# Comparing antibody variants against a polymerase nucleotidyl transferase domain

The target is a polymerase nucleotidyl transferase domain-containing protein from the TACK group.

Target sequence: MLRKSSSSVKIYYPKHDLAEVVEELGKAMQTLSKELGIEKVTLFGSYAKNRYTVSSDIDILVVYDEKVCDEDKVYKAIRKRVKLSRLEPHLITKTEYSRVRGSRWIRTIEKEGIIIFNKT

Starting antibody Fv, numbered sequentially along each chain: VH: QVQLVQSGAEVKKPGASVKVSCKASGYTFTMYEIHWVRQAPGQGLEWMGRILFIFGITKYAPRLQDRVTMTRDTSTSTVYMELSSLRSEDTAVYYCARLPMFSQGYWGQGTTVTVSS VL: DVVMTQSPLSLPVTLGQPASISCKSSQSLVSNEEVQGLNWFQQRPGQSPRRLIYWGSKRDSGVPDRFSGSGSGTDFTLKISRVEAEDVGVYYCMQLMVTPPTFGQGTRLEIK

Structure prediction before any mutation:
């Protein structure tokens, strides 16, 4: 089996566009948030900046309450529920988040990111 | 491109401490997890811990958590691993690594630490 | 801790013949998509480890297509369809789904 004829050009696109990413993450967090103690989810990186390519990761910062759930359980549940290729969850506890909230990097993520879920 | 460059080889006596540096280059605004993995002579790989570079938040292997400390300096894009109360069993090559699930990973060149009386 | 068990630990292979390395985890590494939280690394003599396979089956950039990963749940396999001299080294599986991340013991591949 030949991979393809020499006369054709195959164009590769990212499997998910930004709108799909935001919608799927939002649906998932509505389902998962109470059970896992998820307090805030922010999409950041190339997807949030609308500069993603076929090889870009979908980076999310997930803030969760460590009194409700542990990191491994939150990670596995997100991986199981969210049907997005190249999803990269970055988990931080509520307590850890409060300690780093004033850092330059967190302020940048909060300024440039797209808030998917916020418990309020 | 991301490169991870580690500090040079160390020879230490039992009971001392060692601090290995790992400098990252090719900076972009992303979240780095830098892992430390060691390999004793003729042995397999052992995960020691990781640091979330931009947050300074650490997680350590339970076997080592009483002796290992990981820190970073955001201004120099450098992470550090310090192992205290050294024993001969700590003789190993120590690697820093970026081990993402999907994107390309990177390993430092390794730092040989020899613990001998 | 998730225990990763590799077999065989020593694998002498004739040049041009296939090779197969098994990795078993003490817990399921399944994600919702086709993602399996298992990576394969190669360490050539005197070198740092290099990732070959991620997500259980996806080949990393620059890795020859004679390398393939398969399996799901707890049972994973790395295959080399035709072993070449440059393939000599130690192969490790690794899981990154559960803290702490853990490696298999390694499989030493040698040309006989």
């Amino acid at each position: 089996m030949l991979r393809k004829s020499s006369s054709s050009v195959k164009i590769y696109y990212p499997k998910h566009d930004l709108a799909e990413v935001v919608e799927e993450l939002g649906k998932a967090m509505q389902t998962l948030s109470k059970e896992l103690g998820i307090e805030k989810v922010t999409l950041f990186g190339s997807y949030a900046k609308n500069r993603y390519t076929v090889s870009s990761d979908i980076d999310i910062l997930v803030v969760y309450d460590e009194k409700v759930c542990d990191e491994d359980k939150v990670y596995k549940a997100i991986r199981k529920r969210v049907k997005l290729s190249r999803l990269e969850p970055h988990l931080i506890t509520k307590t850890e988040y409060s300690r780093v909230r004033g850092s330059r990097w967190i302020r940048t993520i909060e300024k440039e990111g797209i808030i998917i879920f916020n418990k309020t | 491109q991301v490169q991870l460059v580690q500090s040079g080889a160390e020879v230490k006596k039992p009971g001392a401490s060692v601090k290995v540096s790992c400098k990252a280059s090719g900076y972009t605004f992303t979240m780095y997890e830098i892992h430390w993995v060691r390999q004793a002579p003729g042995q397999g790989l052992e995960w020691m811990g990781r640091i979330l570079f931009i947050f300074g938040i650490t997680k350590y292997a339970p076997r080592l958590q009483d002796r290992v400390t990981m820190t970073r300096d955001t201004s120099t894009s450098t992470v550090y691993m310090e192992l205290s109360s050294l024993r001969s069993e700590d003789t190993a090559v120590y690697y820093c690594a970026r081990l993402p699930m999907f994107s390309q990973g990177y390993w430092g060149q390794g730092t040989t630490v020899t613990v001998s009386s | 801790d998730v225990v990763m068990t590799q077999s065989p630990l020593s694998l002498p292979v004739t040049l041009g013949q296939p090779a197969s390395i098994s990795c078993k985890s003490s817990q399921s590494l399944v994600s919702n998509e086709e993602v399996q939280g298992l990576n394969w690394f190669q360490q050539r003599p005197g070198q740092s480890p290099r990732r070959l396979i991620y997500w259980g089956s996806k080949r990393d950039s620059g890795v020859p297509d004679r390398f393939s990963g398969s399996g799901s749940g707890t049972d994973f396999t790395l295959k080399i369809s035709r072993v070449e001299a440059e393939d000599v080294g130690v192969y490790y599986c690794m899981q990154l789904m559960v803290t702490p991340p853990t490696f298999g013991q390694g499989t030493r591949l040698e040309i006989k």

All the structures and outcomes described here are a model's predictions, and none comes from an experiment.

## 1. Heavy Thr30Pro and light Val35Leu

What happens when heavy Thr30Pro in CDR-H1 is paired with light Val35Leu in CDR-L1? Predicted affinity is higher than at the start, and this variant becomes the current lead. Neither position holds a steady target contact before or after, and heavy Phe29 stops resting against target Trp105. The contacts do not explain the gain, and neither mutation can be credited alone.

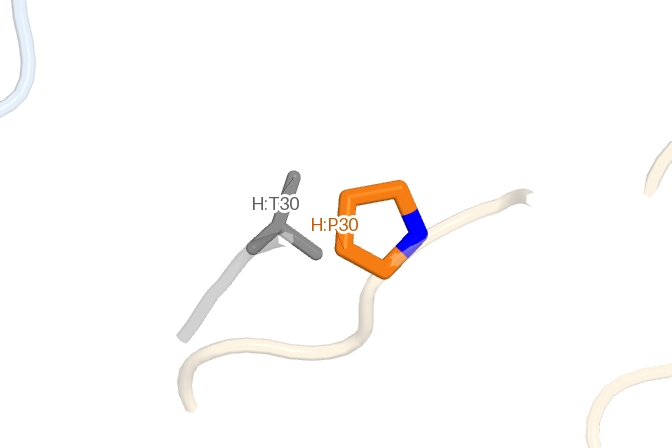
Heavy Thr30Pro has no target residue near enough to draw; close-ups show the old side chain in gray, the new one in orange and target residues in blue. Dashes in these pictures mark polar contacts in a single prediction; the text goes by what most predictions agree on, which may be fewer bonds.

## 2. Light Ser31Phe

How does the current lead respond to light Ser31Phe, which puts an aromatic ring in CDR-L1? The variant comes out far behind in the prediction and is set aside. The serine only grazes target Arg79 and Lys80, and with phenylalanine the antibody cannot be placed reliably on the target. That leaves no contacts from which to read a cause.

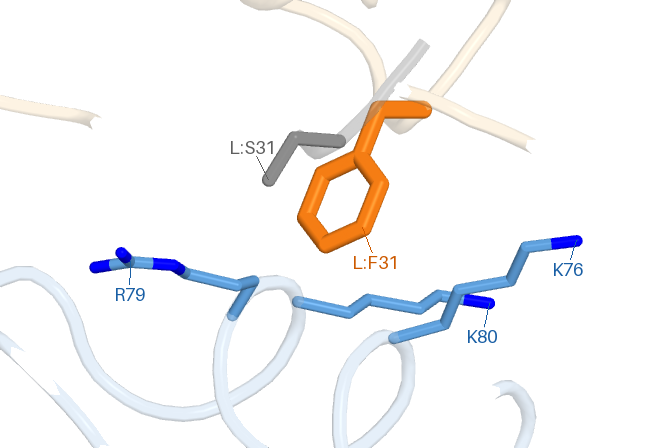
Light Ser31Phe is shown with target Lys76, Arg79 and Lys80.

## 3. Heavy Ser103Gly and light Thr99Tyr

What about changing both CDR3 loops, with heavy Ser103Gly and light Thr99Tyr? Predicted affinity is much lower. In the current lead, heavy Ser103 hydrogen-bonds to target Asp57, while light Thr99 bonds to target Asp72 through both backbone and side chain. The variant has no dependable binding geometry. Glycine removes one hydroxyl and tyrosine moves the other far outward, so either could be responsible.

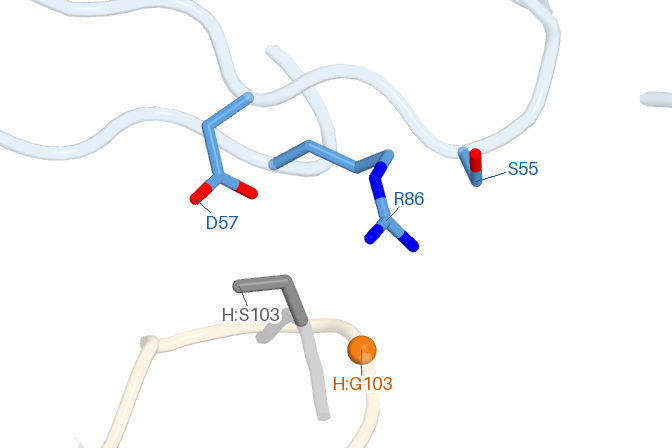
Heavy Ser103Gly is overlaid on the earlier design's pose, beside target Ser55, Asp57 and Arg86.

## 4. Heavy Ile54Val and heavy Ser103Pro

Where do heavy Ile54Val in CDR-H2 and heavy Ser103Pro in CDR-H3 leave the design? It falls behind the current lead in the prediction. Valine keeps isoleucine's contact with target Trp105, but proline gives up the hydrogen bond to target Asp57 and merely brushes target Ser55 and Arg86. Heavy Phe55 also loses touch with target Ile109. The missing bond is a plausible cause, though the two mutations are not separated here.

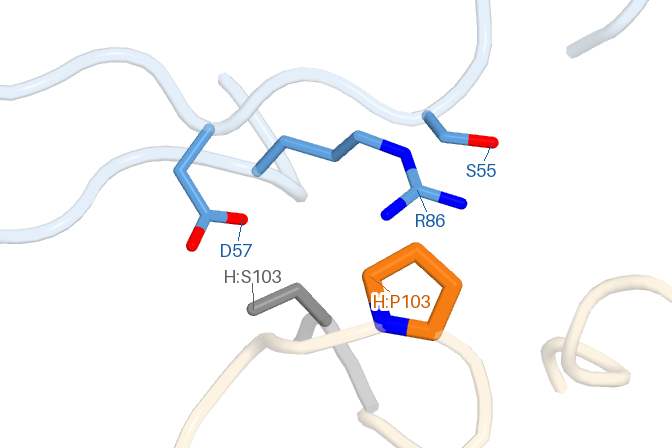
Heavy Ser103Pro appears with target Ser55, Asp57 and Arg86.

## 5. Heavy Ser103Thr

What does heavy Ser103Thr do, keeping the hydroxyl and adding a methyl group? It lowers predicted affinity, so serine stays. Threonine makes only glancing contact with target Ser55, Asp57 and Arg86, and the hydrogen bond to Asp57 is gone. This suggests that the hydroxyl must point accurately at the carboxylate, which a branched side chain may prevent.

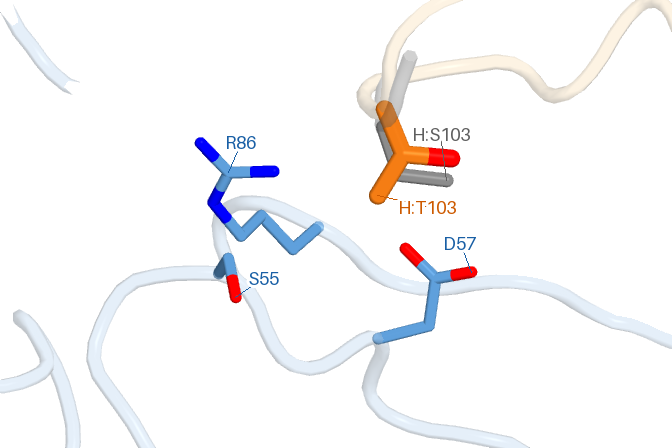
Target Ser55, Asp57 and Arg86 are drawn around heavy Ser103Thr.

## 6. Light Asn32Trp

How does a large ring fare in CDR-L1, as light Asn32Trp? The prediction puts it behind the current lead. Asparagine hydrogen-bonds to the backbone of target Arg79 and lies against Lys83. Tryptophan makes a backbone-to-backbone bond with Arg79, bonds to the backbone of target Val82 and spreads over Val82, Lys83, Leu84 and Ser85. Light Met97 also gains contact with target Arg79. These added contacts do not explain the loss, but they show that a broader footprint need not be a better one.

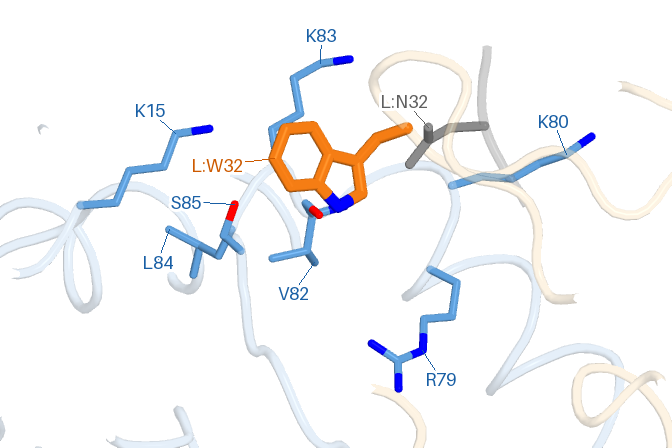
Light Asn32Trp is shown with target Arg79, Val82, Lys83, Leu84, Ser85 and their neighbors.

## 7. Heavy Arg50Tyr and heavy Arg98Gly

What follows from replacing two arginines, through heavy Arg50Tyr in CDR-H2 and heavy Arg98Gly in CDR-H3? Predicted affinity drops sharply. Heavy Arg50 forms a salt bridge with target Glu71 in the current lead, whereas heavy Arg98 has no lasting target contact. The variant's position on the target is uncertain. Losing the charge pair could matter, and so could a loop loosened by glycine.

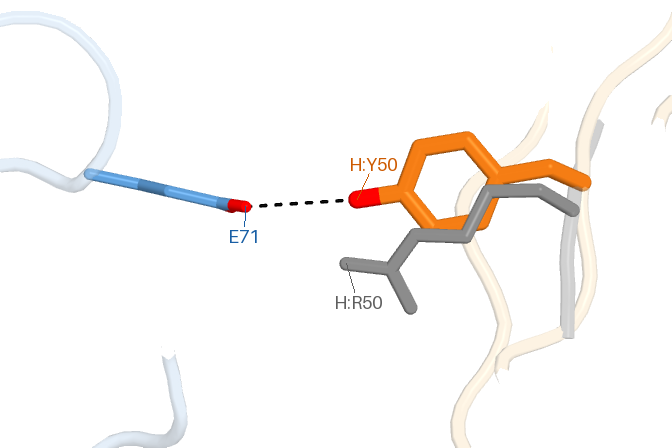
Heavy Arg50Tyr is drawn beside target Glu71.

## 8. Heavy Pro100Glu

Does an acidic residue in CDR-H3, from heavy Pro100Glu, shift the balance? Predicted affinity is about the same, and proline is retained. Proline skims target Glu88, while glutamate sits against it. Heavy Phe102 gains a backbone hydrogen bond to target Arg86, but heavy Met101 loses its backbone bond to Glu88, and heavy Phe55 parts from target Ile109. The gains and losses may cancel.

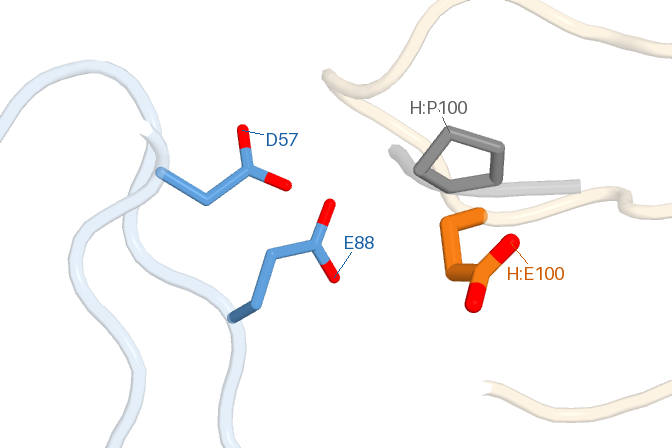
Heavy Pro100Glu appears alongside target Asp57 and Glu88.

## 9. Heavy Tyr32Lys and heavy Phe55Tyr

How do heavy Tyr32Lys in CDR-H1 and heavy Phe55Tyr in CDR-H2 perform together? They come out behind in the prediction. Heavy Tyr32 lies against target Phe44 and His90; lysine keeps His90 and forms salt bridges with target Asp57 and Asp59. At heavy position 55, tyrosine retains target Leu61 and Ile106 but loses Ile109. Burying a hydroxyl among nonpolar residues may be costly, as may stripping water from the lysine.

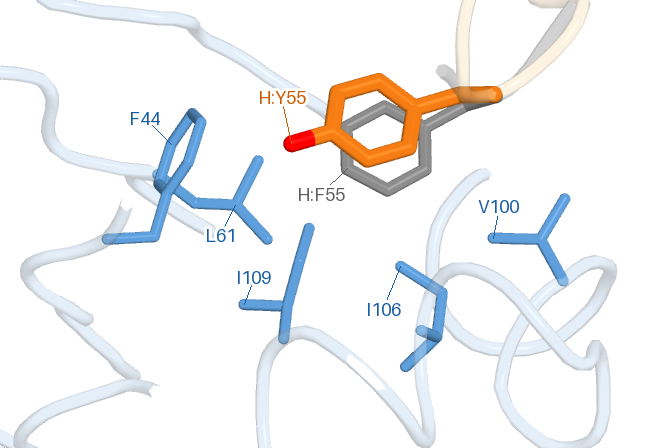
Heavy Phe55Tyr is shown among target Phe44, Leu61, Val100, Ile106 and Ile109.

## 10. Heavy Ile54Leu

What is the effect of moving a side-chain branch in CDR-H2 with heavy Ile54Leu? The variant is roughly level with the current lead in the prediction and is not adopted. Leucine leans on target Trp105 as isoleucine does, so that ring seems to accept either aliphatic shape.

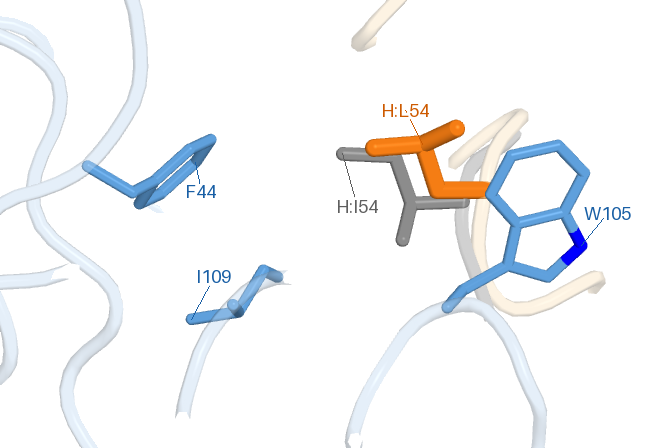
Target Phe44, Trp105 and Ile109 are drawn near heavy Ile54Leu.

## 11. Heavy Tyr32Asn

And if heavy Tyr32Asn swaps a CDR-H1 ring for a small amide? Predicted affinity hardly moves, and tyrosine stays. Asparagine gives up the contacts with target Phe44 and His90 without finding steady new ones, and heavy Phe55 loses target Leu61 and Ile109. These particular contacts apparently contribute less than the structure would suggest.

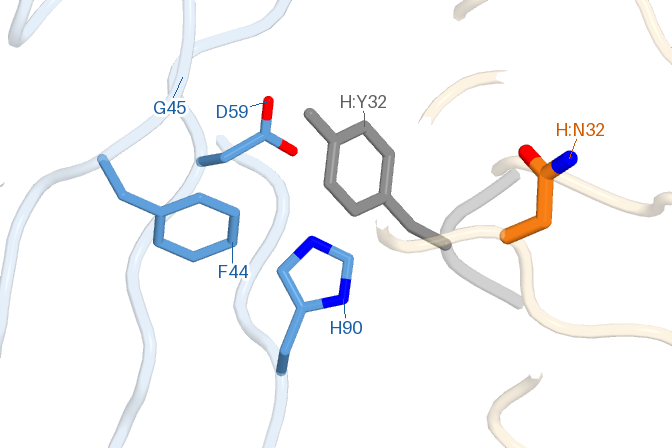
Heavy Tyr32Asn appears with target Phe44, Gly45, Asp59 and His90.

## 12. Heavy Ser103His and light Ser31Trp

What if two serines become rings, through heavy Ser103His in CDR-H3 and light Ser31Trp in CDR-L1? This pair lands far behind in the prediction. Beforehand, heavy Ser103 bonds to target Asp57 and light Ser31 lightly touches target Arg79 and Lys80; afterward, no trustworthy arrangement emerges. The result fits the other losses at heavy position 103, although the tryptophan may contribute.

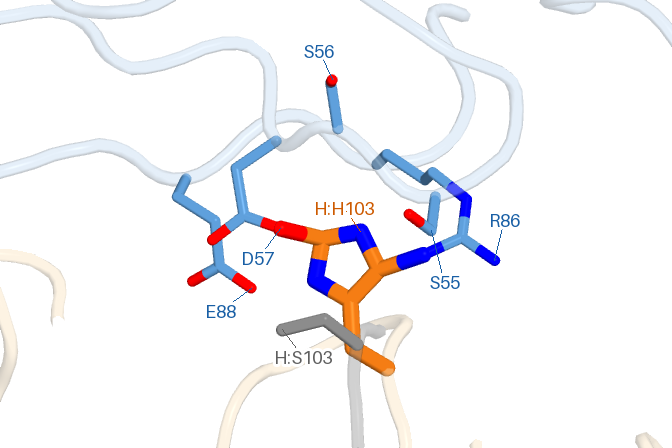
Heavy Ser103His is shown with target Ser55, Ser56, Asp57, Arg86 and Glu88.

## 13. Light Thr99Ala

How does the design take light Thr99Ala, a small trim in CDR-L3? Its predicted affinity is far lower, and threonine is kept. Threonine holds target Asp72 through backbone and side-chain hydrogen bonds, while the alanine variant finds no convincing placement. Since tyrosine also accompanies a large loss in round 3, the likely requirement is a hydroxyl close to the backbone.

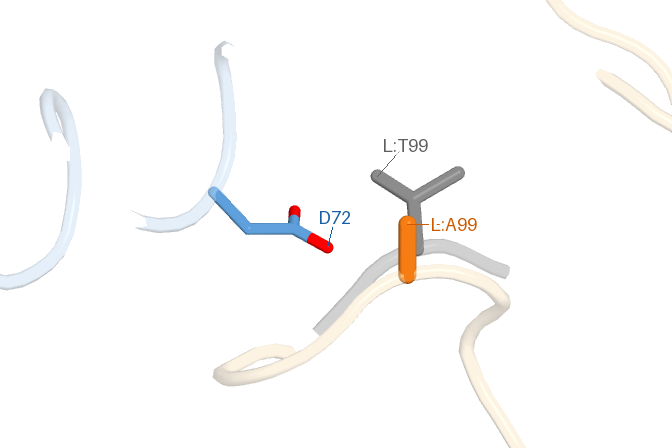
Light Thr99Ala is drawn next to target Asp72.

## 14. Heavy Phe102Tyr

What comes of adding a hydroxyl to a CDR-H3 ring with heavy Phe102Tyr? The variant comes out ahead in the prediction and becomes the current lead. Both residues rest against target Arg86 and make a backbone hydrogen bond to target Glu88, while heavy Phe55 loses target Ile109. No new contact accounts for the gain, though a more polar ring may suit these charged surroundings.

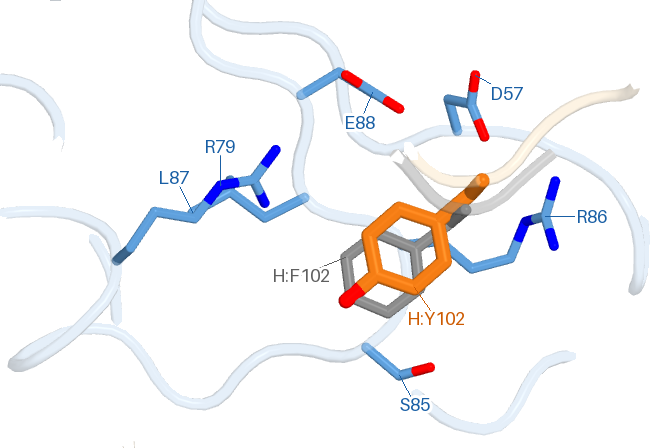
Heavy Phe102Tyr appears among target Asp57, Arg79, Ser85, Arg86, Leu87 and Glu88.

## 15. Heavy Phe55Tyr and heavy Tyr102Trp

Which way do heavy Phe55Tyr in CDR-H2 and heavy Tyr102Trp in CDR-H3 move the design? Predicted affinity is lower, and neither is kept. Heavy position 55 retains target Ile106 but trades Ile92 and Val100 for Leu61 and Ile109. Tryptophan preserves the contacts with target Arg86 and Glu88 and adds Ser85. Heavy Phe55Tyr is now part of two losing pairs, which hints that its nonpolar patch disfavors a hydroxyl, but neither round isolates it.

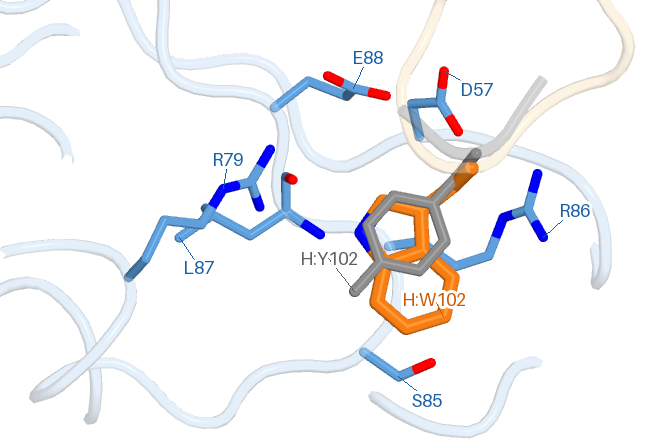
Heavy Tyr102Trp is shown with target Asp57, Arg79, Ser85, Arg86, Leu87 and Glu88.

## 16. Light Ser31Phe

What does light Ser31Phe in CDR-L1 do to the current lead as it now stands? Predicted affinity is higher, and the mutation is carried forward. Where serine only grazes target Arg79 and Lys80, the ring settles against target Tyr75, Lys76 and Arg79, probably using their aromatic and aliphatic surfaces. Heavy Pro30 gains contact with target Trp105, and light Met97 shifts from target Tyr75 to Lys76.

The same mutation falls far behind in round 2, on a background that differs only by heavy Phe102Tyr. The contacts do not explain this reversal, which could reflect coupling between the loops or uncertainty in the prediction.

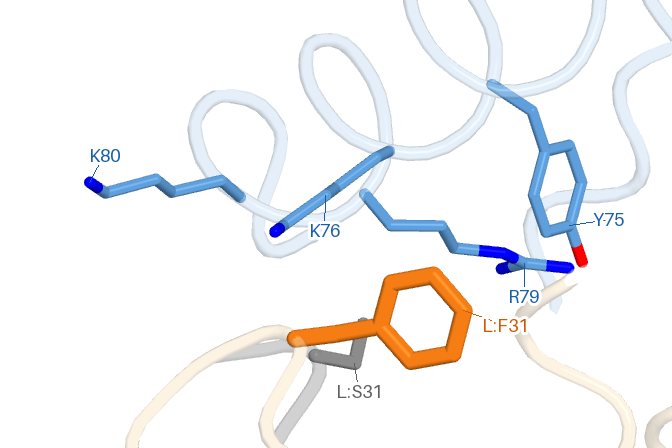
Light Ser31Phe is drawn with target Tyr75, Lys76, Arg79 and Lys80.

## 17. Heavy Pro30Ala and light Met97Phe

How does heavy Pro30Ala in CDR-H1 combine with light Met97Phe in CDR-L3? The pair moves ahead in the prediction, and both are kept. Alanine scarcely reaches target Trp105, which proline rests against, while phenylalanine takes over methionine's contact with target Lys76. A rigid ring may cover the lysine's carbon chain better, or alanine may relax its loop; the credit cannot be divided.

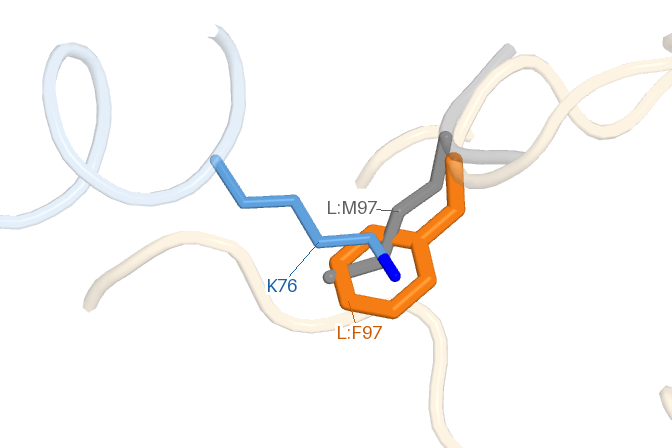
Light Met97Phe appears beside target Lys76.

## The resulting design and what the target favors

The round 17 variant is the best overall, with predicted affinity far above the start. It differs from the start by heavy Thr30Ala and Phe102Tyr, and by light Ser31Phe, Val35Leu and Met97Phe, and its interface is modelled with confidence.

Final sequence: VH: QVQLVQSGAEVKKPGASVKVSCKASGYTFAMYEIHWVRQAPGQGLEWMGRILFIFGITKYAPRLQDRVTMTRDTSTSTVYMELSSLRSEDTAVYYCARLPMYSQGYWGQGTTVTVSS VL: DVVMTQSPLSLPVTLGQPASISCKSSQSLVFNEELQGLNWFQQRPGQSPRRLIYWGSKRDSGVPDRFSGSGSGTDFTLKISRVEAEDVGVYYCMQLFVTPPTFGQGTRLEIK

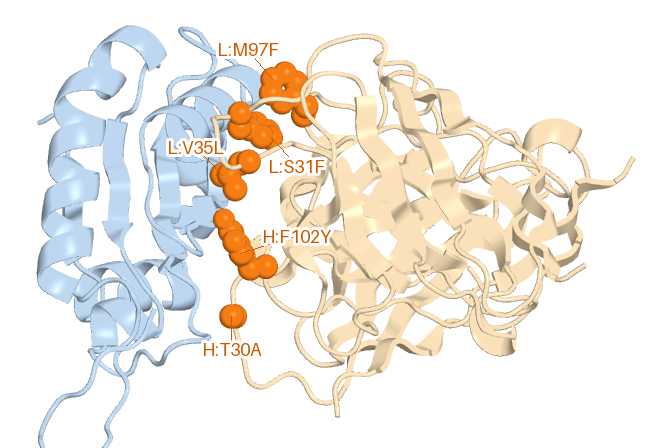
The whole final complex shows the target in pale blue, the binder in pale orange and the side chains that differ from the start as orange spheres.

The predictions most clearly favor small hydroxyl side chains facing the target's aspartates: heavy Ser103 at Asp57 and light Thr99 at Asp72. Every variant that replaces either falls behind. Heavy Arg50 and Lys59 supply positive charges for target Glu71, although neither is tested alone.

Aromatic rings are favored at particular sites, with heavy Tyr102 against target Arg86 and Glu88 and, when that tyrosine is present, light Phe31 against target Tyr75, Lys76 and Arg79. Light Phe97 on target Lys76 is supported only as part of a pair. In CDR-H2, the favored designs keep nonpolar side chains: heavy Ile54 on target Trp105, where leucine does about as well, heavy Phe55 on target Val100 and Ile106, and heavy Ile57 on target Ile92 and Glu96.

The predictions argue against disturbing the two hydroxyl anchors, against tryptophan in place of light Asn32 and, more tentatively, against tyrosine at heavy position 55. On this surface, they favor preserving well-placed hydrogen bonds over simply adding contacts.